Which side chains suit a three-helix minibinder against VAC14?

The surface in question is a mostly helical face of VAC14, a scaffold component of the PIKFYVE lipid kinase complex. It is largely greasy, with leucines, isoleucines, valines and phenylalanines lined up along neighboring helices, and charged residues are dotted among them. The binder is an 88-residue minibinder that lays three helices over this face. Every structure here is a computed model, and "better" or "worse" reflects predicted interface quality, not a measured affinity. Whether any of these designs really binds is unknown.

Target (VAC14): MNAERDLLPLAPGVVRALNDKLYEKRKVAALEIEKLVREFVAQNNTSQIKHVIQILSQEFALSLHPHSRKGGLIGLAACSIALGKDSGLYLKELIEPVLTCFNDADSRLRYYACEALYNIVKVARGSVLPHFDVLFDGLRCILLSLLSGIRK

Starting binder: MSKKEKQKEALKEASEAFLDIIASLVKLVMKVFNSDDGDDPGVDPEEIVEFWEDYFKEFADHLKKLLKNNELTPEEKKLLKSMLKYLE

A model of the two together, with the target as the first chain:
């Protein structure tokens, strides 16, 4: 296990806040990520945009640690918001980790995944159509999870 | 309206209809899981199944209309038909 990981361009303070157990701290980190991605959009820095999304996916949303997963979800939504009209260019990378979290055993994690998907889909608009199959299957999954919880 | 503009309008309508379905389902799930008071969400399993069936049945009907009433490229037709296959 590495003692510390360099997750640039995410600042160490942002990384710590994104891993926080408190939603308010993770939200502050998400706003910093939104600001950062907006800067990359203005610079046409597509490589750094892809890199931020990859970090939020691999090191956070798909992490074994629940607080990291929550941080990744809100972070990916922040990327989508900052990308605006350009979010369609990264849509696969934004939704795949979110849809994976739909299978989480923790209902609070599934809630945060739904919140992230809502934000991403709302920003992407018509760009979602080519992703119909994965979105349909993801929605089916979450509805079956909901039915299982109700029938307890 | 040009032929190309009619094609874009049809795909836009399909996209917006699908977006509305996604948003509605996500909001339903968020409402259920956002309850902190421990109460039963008050959602009947049959209502959830009916919601799913009603929404996607209407979406499938919409896709069928688009396939009949619009000039689409072979790729666009393939996309809409593959979506219909998923909806059965």
């Amino acid at each position: 296990m590495n003692a510390e990981r360099d997750l640039l361009p995410l600042a160490p303070g942002v990384v710590r806040a994104l891993n926080d157990k408190l939603y308010e701290k993770r939200k502050v980190a998400a706003l910093e990520i939104e600001k950062l991605v907006r800067e990359f959009v203005a610079q046409n820095n597509t490589s750094q945009i892809k890199h931020v999304i990859q970090i939020l996916s691999q090191e956070f949303a798909l992490s074994l640690h629940p607080h990291s997963r929550k941080g990744g979800l809100i972070g990916l939504a922040a990327c989508s918001i900052a990308l605006g009209k350009d979010s369609g260019l990264y849509l696969k990378e934004l939704i795949e980790p979110v849809l994976t979290c739909f299978n989480d055993a923790d209902s609070r994690l599934r809630y945060y995944a739904c919140e992230a998907l809502y934000n991403i889909v709302k920003v992407a608009r018509g760009s979602v159509l080519p992703h119909f199959d994965v979105l349909f299957d993801g929605l089916r999954c979450i509805l079956l999870s909901l039915l299982s919880g109700i029938r307890k | 309206m040009s032929k190309k503009e009619k094609q874009k309008e049809a795909l836009k309508e399909a996209s917006e209809a699908f977006l509305d379905i996604i948003a509605s389902l996500v909001k339903l799930v968020m409402k259920v899981f956002n309850s902190d008071d421990g109460d039963d969400p008050g959602v009947d399993p049959e209502e959830i199944v009916e919601f799913w069936e009603d929404y996607f049945k209407e979406f499938a009907d919409h896709l069928k209309k688009l396939l009949k009433n619009n000039e689409l490229t072979p790729e666009e037709k393939k996309l809409l038909k593959s979506m219909l296959k998923y909806l059965e």

In the starting model, helix 1 of the binder does much of the work. Binder F18, L19, I22, V26, V29, M30 and F33 run along target residues from V128 and V121 to C114, Y111 and L146. S15 hydrogen-bonds to the backbone of target G126, and E16 forms a salt bridge with target R125. Helix 2 adds W52, F56 and F59 against target F132, F136 and L143, while helix 3 brings L79, M83, Y86 and L87 to target L129, F132 and F136.

The first mutant is L79W. Binder L79 sits on helix 3 and packs against target L129. The mutation is predicted to be harmful, so L79 stays. The model gives no reliable placement for W79, so its contacts can't be read. Tryptophan is still greasy, so its much larger size is the likelier problem.

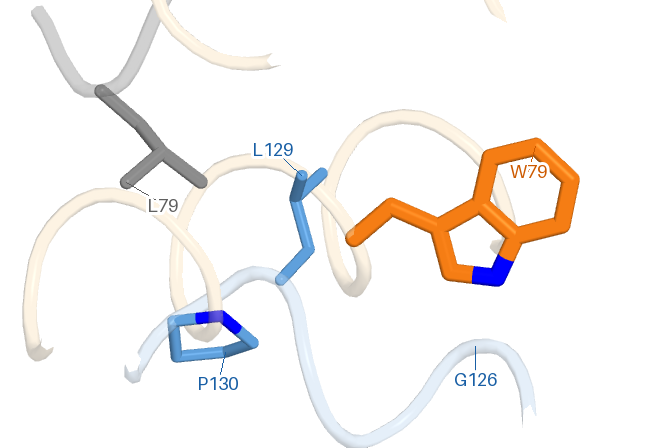
L79W on the binder, near target G126, L129 and P130, with the old side chain in gray, the new one in orange, the target's residues in blue, and the mutant laid onto the earlier design's pose. Here and below, any dashes link polar atoms that lie close in one sampled model; the text goes by what most predictions agree on, which may be fewer bonds.

Next comes W52H, on helix 2. Binder W52 covers target F136, L139, R140 and L143. The modelled interface deteriorates, and the starting design remains the best so far. H52 has no trustworthy pose either. Histidine is smaller and more polar than tryptophan, which probably suits this greasy patch less well.

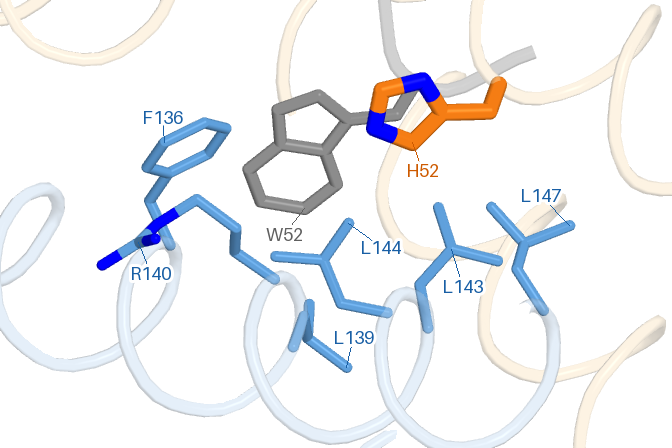
W52H on the binder, with target F136, L139, R140, L143, L144 and L147.

The double mutant F18W+L79R changes helix 1 and helix 3 together. Binder F18 packs on target V128, F132 and L135, and L79 on target L129. The pair underperforms badly in silico and is dropped. Neither new side chain is placed with confidence. A charged arginine facing leucine is a plausible liability, but the two mutations came together, so the blame can't be divided.

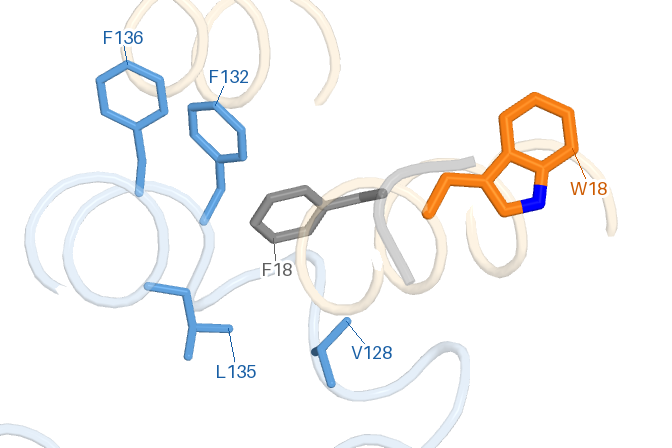
F18W on the binder, near target V128, F132, L135 and F136, with the mutant laid onto the earlier design's pose.

N34D is a change near the end of helix 1, where binder N34 rests against target Y111. This mutant outperforms the starting design in silico and becomes the best design so far. D34 still rests against Y111, so the listed contacts don't explain the gain. What changes is the charge, from neutral to negative, at nearly the same size.

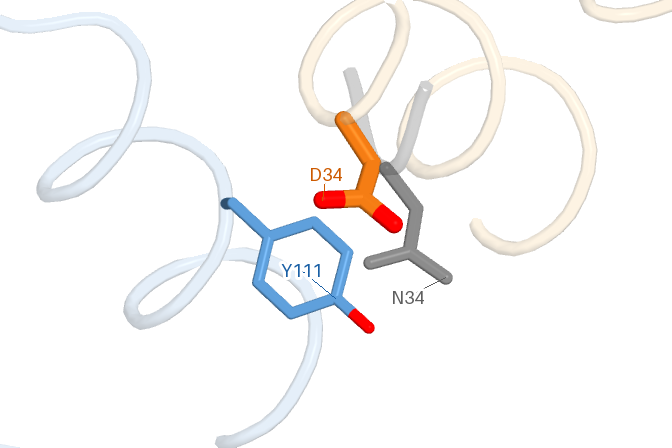
N34D on the binder, with target Y111.

L79A returns to helix 3, in the N34D background. Binder L79 again packs on target L129. The mutation is expected to reduce affinity strongly, and L79 is kept. A79 comes without a dependable pose. Alanine stays nonpolar but is much smaller, so lost greasy bulk is a reasonable inference. Alongside L79W, this suggests that size matters here in both directions.

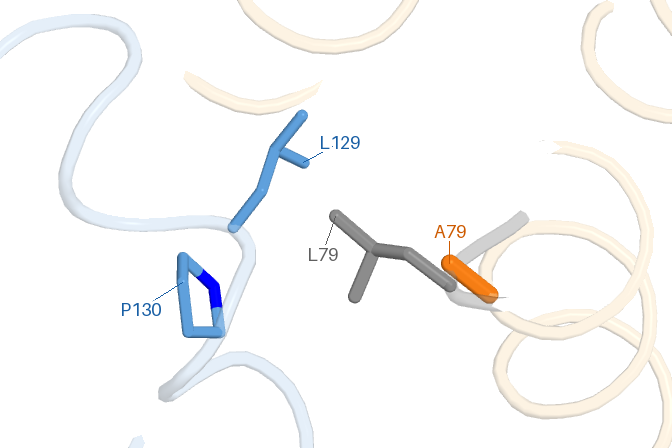
L79A on the binder, with target L129 and P130.

M83I is also on helix 3, where binder M83 touches target L129 and F132. The mutation is predicted to be helpful and is carried forward. I83 keeps both contacts, and the hydrogen bond from binder S15 to the backbone of target G126, also seen in the starting model, is present in this one. Isoleucine preserves the greasy character, though the contacts at position 83 don't show why it does better than methionine.

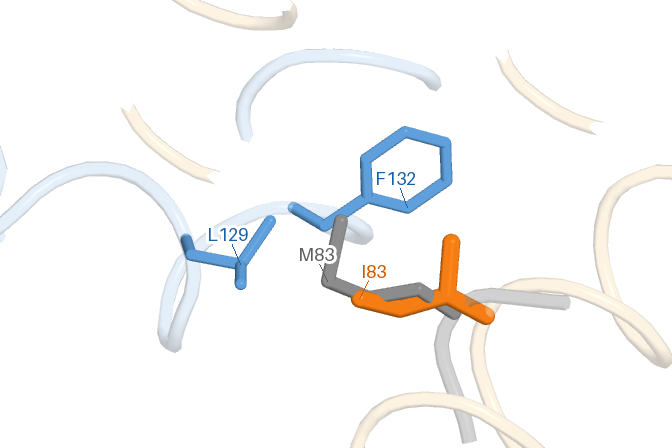
M83I on the binder, with target L129 and F132.

S15Q tests that hydrogen-bonding position on helix 1. Binder S15 bonds to the backbone of target G126 and also packs against that glycine. The modelled interface deteriorates sharply, so S15 stays. Q15 has no well-defined placement. Glutamine can still form hydrogen bonds, so its extra length may be what fits poorly beside the glycine.

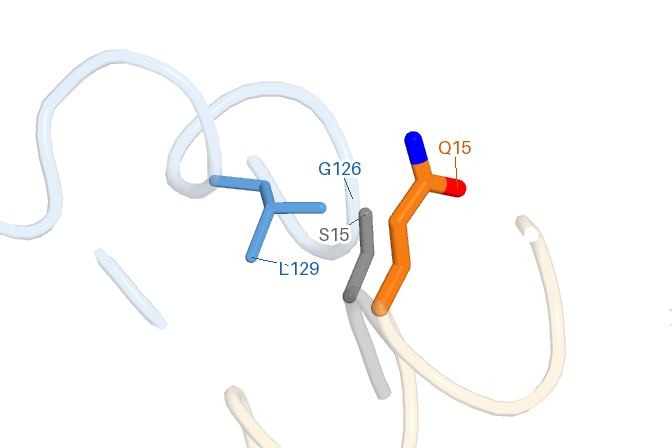
S15Q on the binder, with target G126 and L129.

D36S moves to the loop after helix 1, where binder D36 lies against target S107. The mutation is predicted to be harmless: it performs about the same as the best design so far, which is left unchanged. S36 holds no lasting contact with the target. Losing both the negative charge and the contact seems to cost little here.

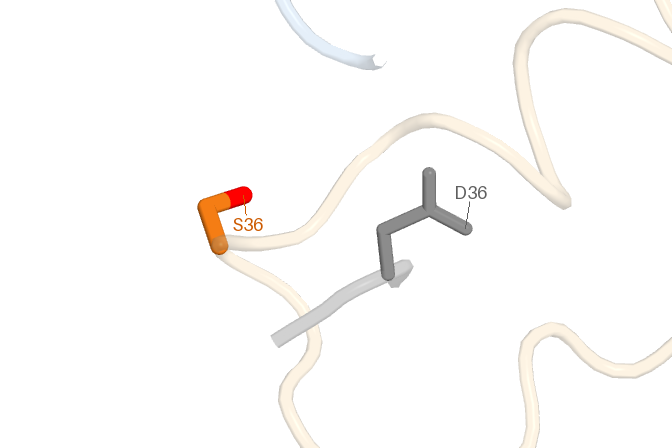
D36S on the binder, with the old binder laid onto the new pose and no target residue close enough to be drawn.

In F56R, a helix 2 phenylalanine that packs on target F132 and F136 becomes arginine. The mutant falls far behind the best design so far in silico, and F56 is retained. The position of R56 can't be modelled reliably. Putting a positive charge where two target phenylalanines had an aromatic partner is the likely fault.

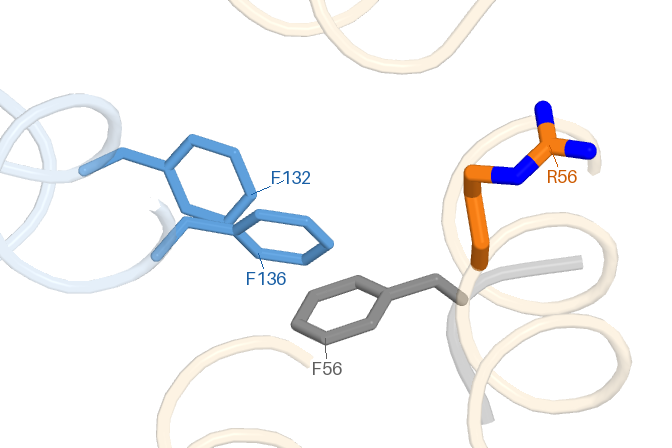
F56R on the binder, with target F132 and F136.

D37E+W52F pairs a loop change with a second try at position 52. Binder D37 has no stable contact with the target, while W52 covers target F136, L139, R140 and L143. The double mutant is expected to enhance affinity and becomes the best design so far. F52 keeps all four of W52's contacts, E37 still touches nothing steadily, and binder I22 loses its contact with target L139. Phenylalanine stays aromatic and greasy, which histidine did not manage as well, but the gain belongs to the pair and can't be assigned to either mutation.

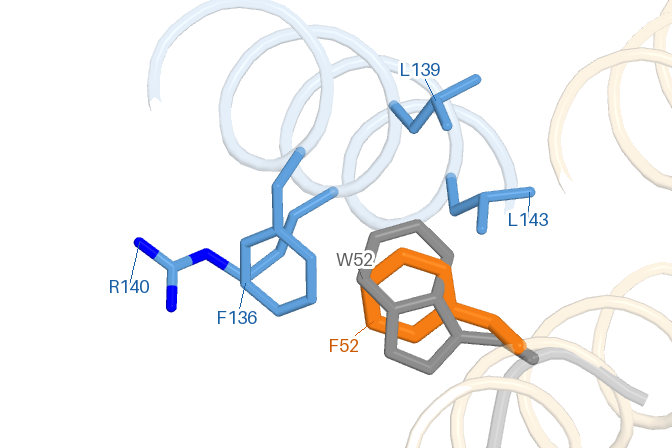
W52F on the binder, with target F136, L139, R140 and L143.

L19M+L25K alters two helix 1 leucines. Binder L19 packs on target V121, R125 and V128, whereas L25 has only a marginal contact with target L139. The pair is predicted to be very harmful, and both leucines stay. Neither replacement gets a confident position. Lysine brings a charge to a greasy stretch, which may contribute, but the effects of the two mutations aren't separated.

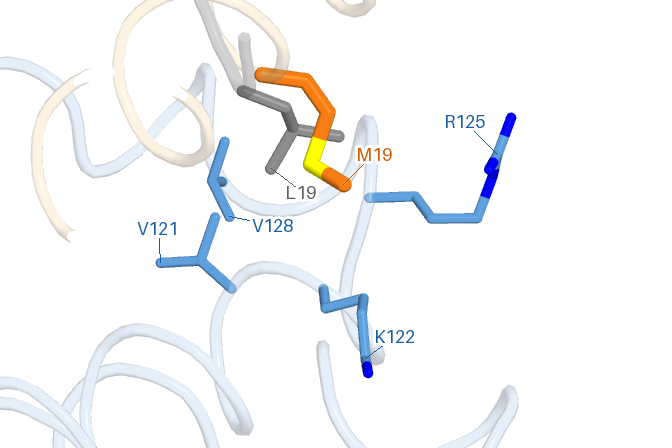
L19M on the binder, with target V121, K122, R125 and V128.

A14I+M30W also changes helix 1 twice. Binder A14 makes only slight contact with target L129, while M30 packs on target Y111, C114 and E115. The modelled interface deteriorates severely, and the mutant is set aside. The binder now settles in a different pose: I14 reaches target F136 and L139, and W30 has no persistent contact. The added bulk may not be tolerated in the original arrangement, though which mutation matters more is unknown.

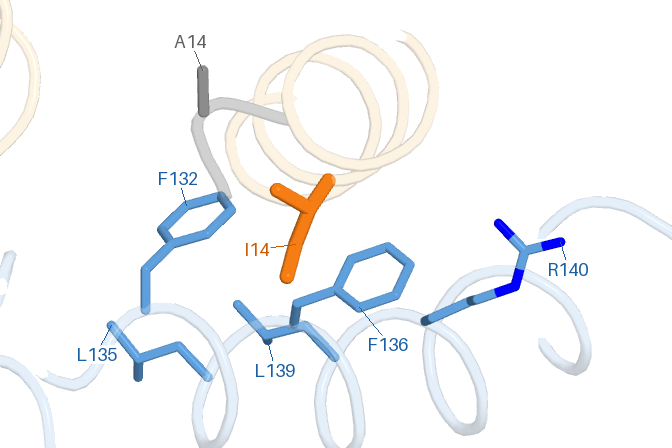
A14I on the binder, near target F132, L135, F136, L139 and R140, with the old binder laid onto the new pose.

K31E reverses a charge on helix 1, at a binder residue with no lasting target contact. It neither outperforms nor underperforms the best design so far to any real degree, so K31 is kept. E31 has no steady contact either. With nothing of the target engaged before or after, a neutral result is easy to accept.

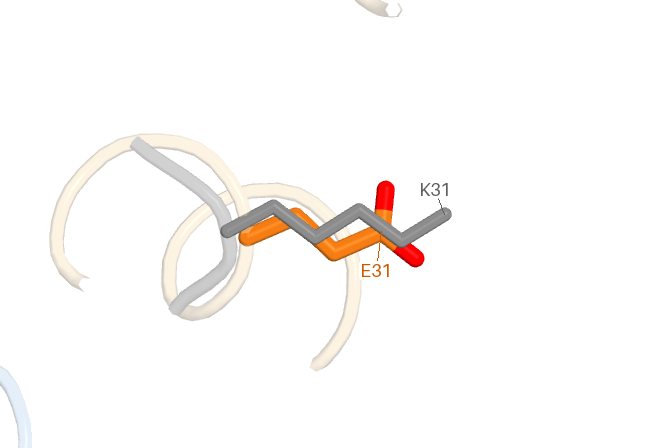
K31E on the binder, with no target residue close enough to be drawn.

L19Y+M30Y puts two tyrosines on helix 1. Binder L19 packs on target V121, R125 and V128, and M30 on target Y111, C114 and E115. The pair is predicted to be harmful and isn't carried forward. Y19 keeps V121 and R125 and picks up target K122 but loses V128, while Y30 keeps Y111 and C114 but loses E115. Those lost contacts may matter, though the two positions can't be judged separately.

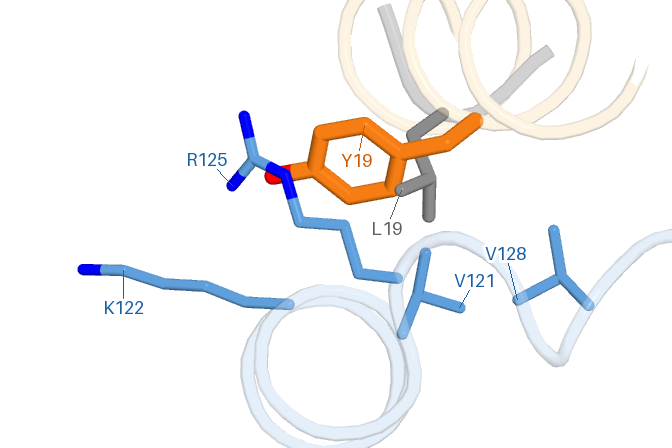
L19Y on the binder, with target V121, K122, R125 and V128.

M30I examines position 30 alone. Binder M30 packs on target Y111, C114 and E115. The mutation is expected to reduce affinity by a wide margin, and methionine stays. I30 can't be placed confidently. Both residues are greasy, so hydrophobicity alone doesn't settle the matter. Methionine's longer, more flexible side chain may suit this spot better.

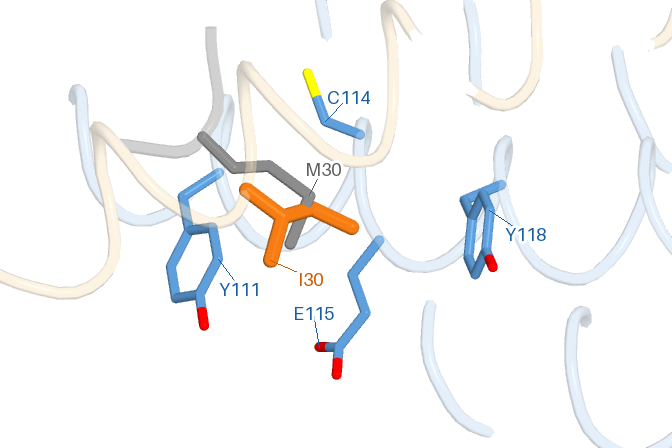
M30I on the binder, with target Y111, C114, E115 and Y118.

F18M isolates position 18, where binder F18 packs on target V128, L129, F132 and L135. In silico it underperforms by a large margin, so F18 is retained. M18 has no convincing pose. Methionine is greasy but not aromatic, so the lost ring is a likely part of the problem.

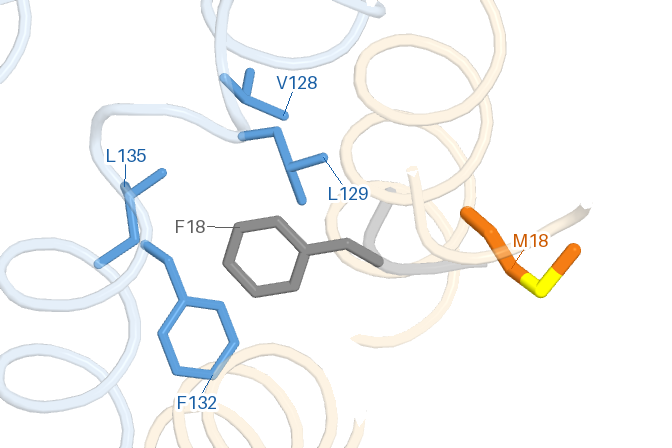
F18M on the binder, near target V128, L129, F132 and L135, with the mutant laid onto the earlier design's pose.

Y86K is on helix 3, where binder Y86 packs on target F132, D133 and F136 and both packs on and hydrogen-bonds to target D137. The modelled interface improves, and K86 enters the best design so far. K86 still packs on F132, D133 and F136 and now forms a salt bridge with D137, while binder L19 loses its contact with target V128. A positive charge facing an acidic residue is the probable advantage.

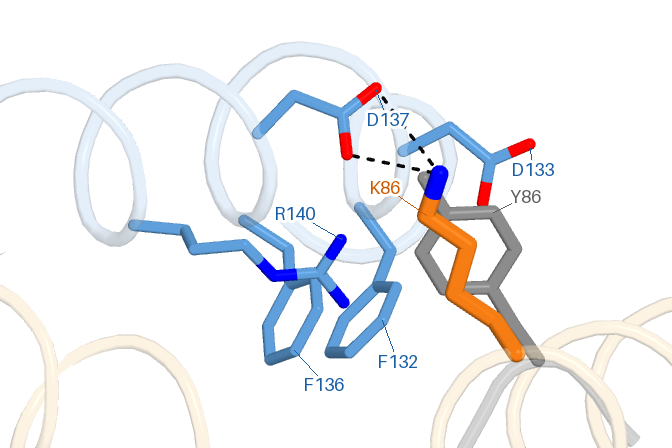
Y86K on the binder, with target F132, D133, F136, D137 and R140.

The overall best design therefore carries N34D, M83I, D37E, W52F and Y86K, and it is predicted to be far better than the starting one.

Final binder: MSKKEKQKEALKEASEAFLDIIASLVKLVMKVFDSDEGDDPGVDPEEIVEFFEDYFKEFADHLKKLLKNNELTPEEKKLLKSILKKLE

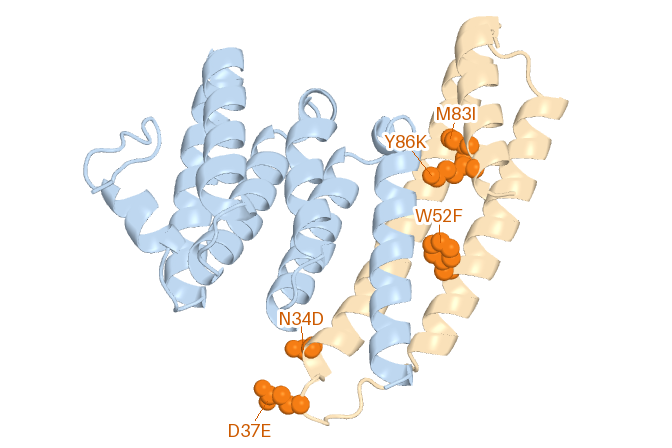
The whole final complex, with the target in pale blue, the binder in pale orange, and the side chains that differ from the start as orange spheres.

What this target wants, according to the predictions, is a closely fitted greasy core with a few polar contacts around it. On helix 1, they favor phenylalanine at 18, facing target V128, L129, F132 and L135, and methionine at 30, against target Y111, C114 and E115. Isoleucine at 30 does much worse by itself, and the tryptophan and tyrosine versions also fail, though each came with a second mutation. Leucine at 19 is the safer choice, but it was only ever changed alongside another residue. Serine at 15 suits target G126, and glutamine does not.

On helix 2, the models favor aromatic side chains at 52 and 56 against target F136 and its neighbors. Histidine at 52 and arginine at 56 are best avoided, while the benefit of phenylalanine at 52 is tied up with D37E. On helix 3, leucine at 79 looks well sized for target L129, since alanine and tryptophan both do worse. Isoleucine is favored at 83, and lysine at 86, where it can pair with target D137. Aspartate at 34 is also favored, for reasons the contacts don't reveal. Positions 31 and 36 look tolerant of the single changes tried, so they offer little to gain from those swaps.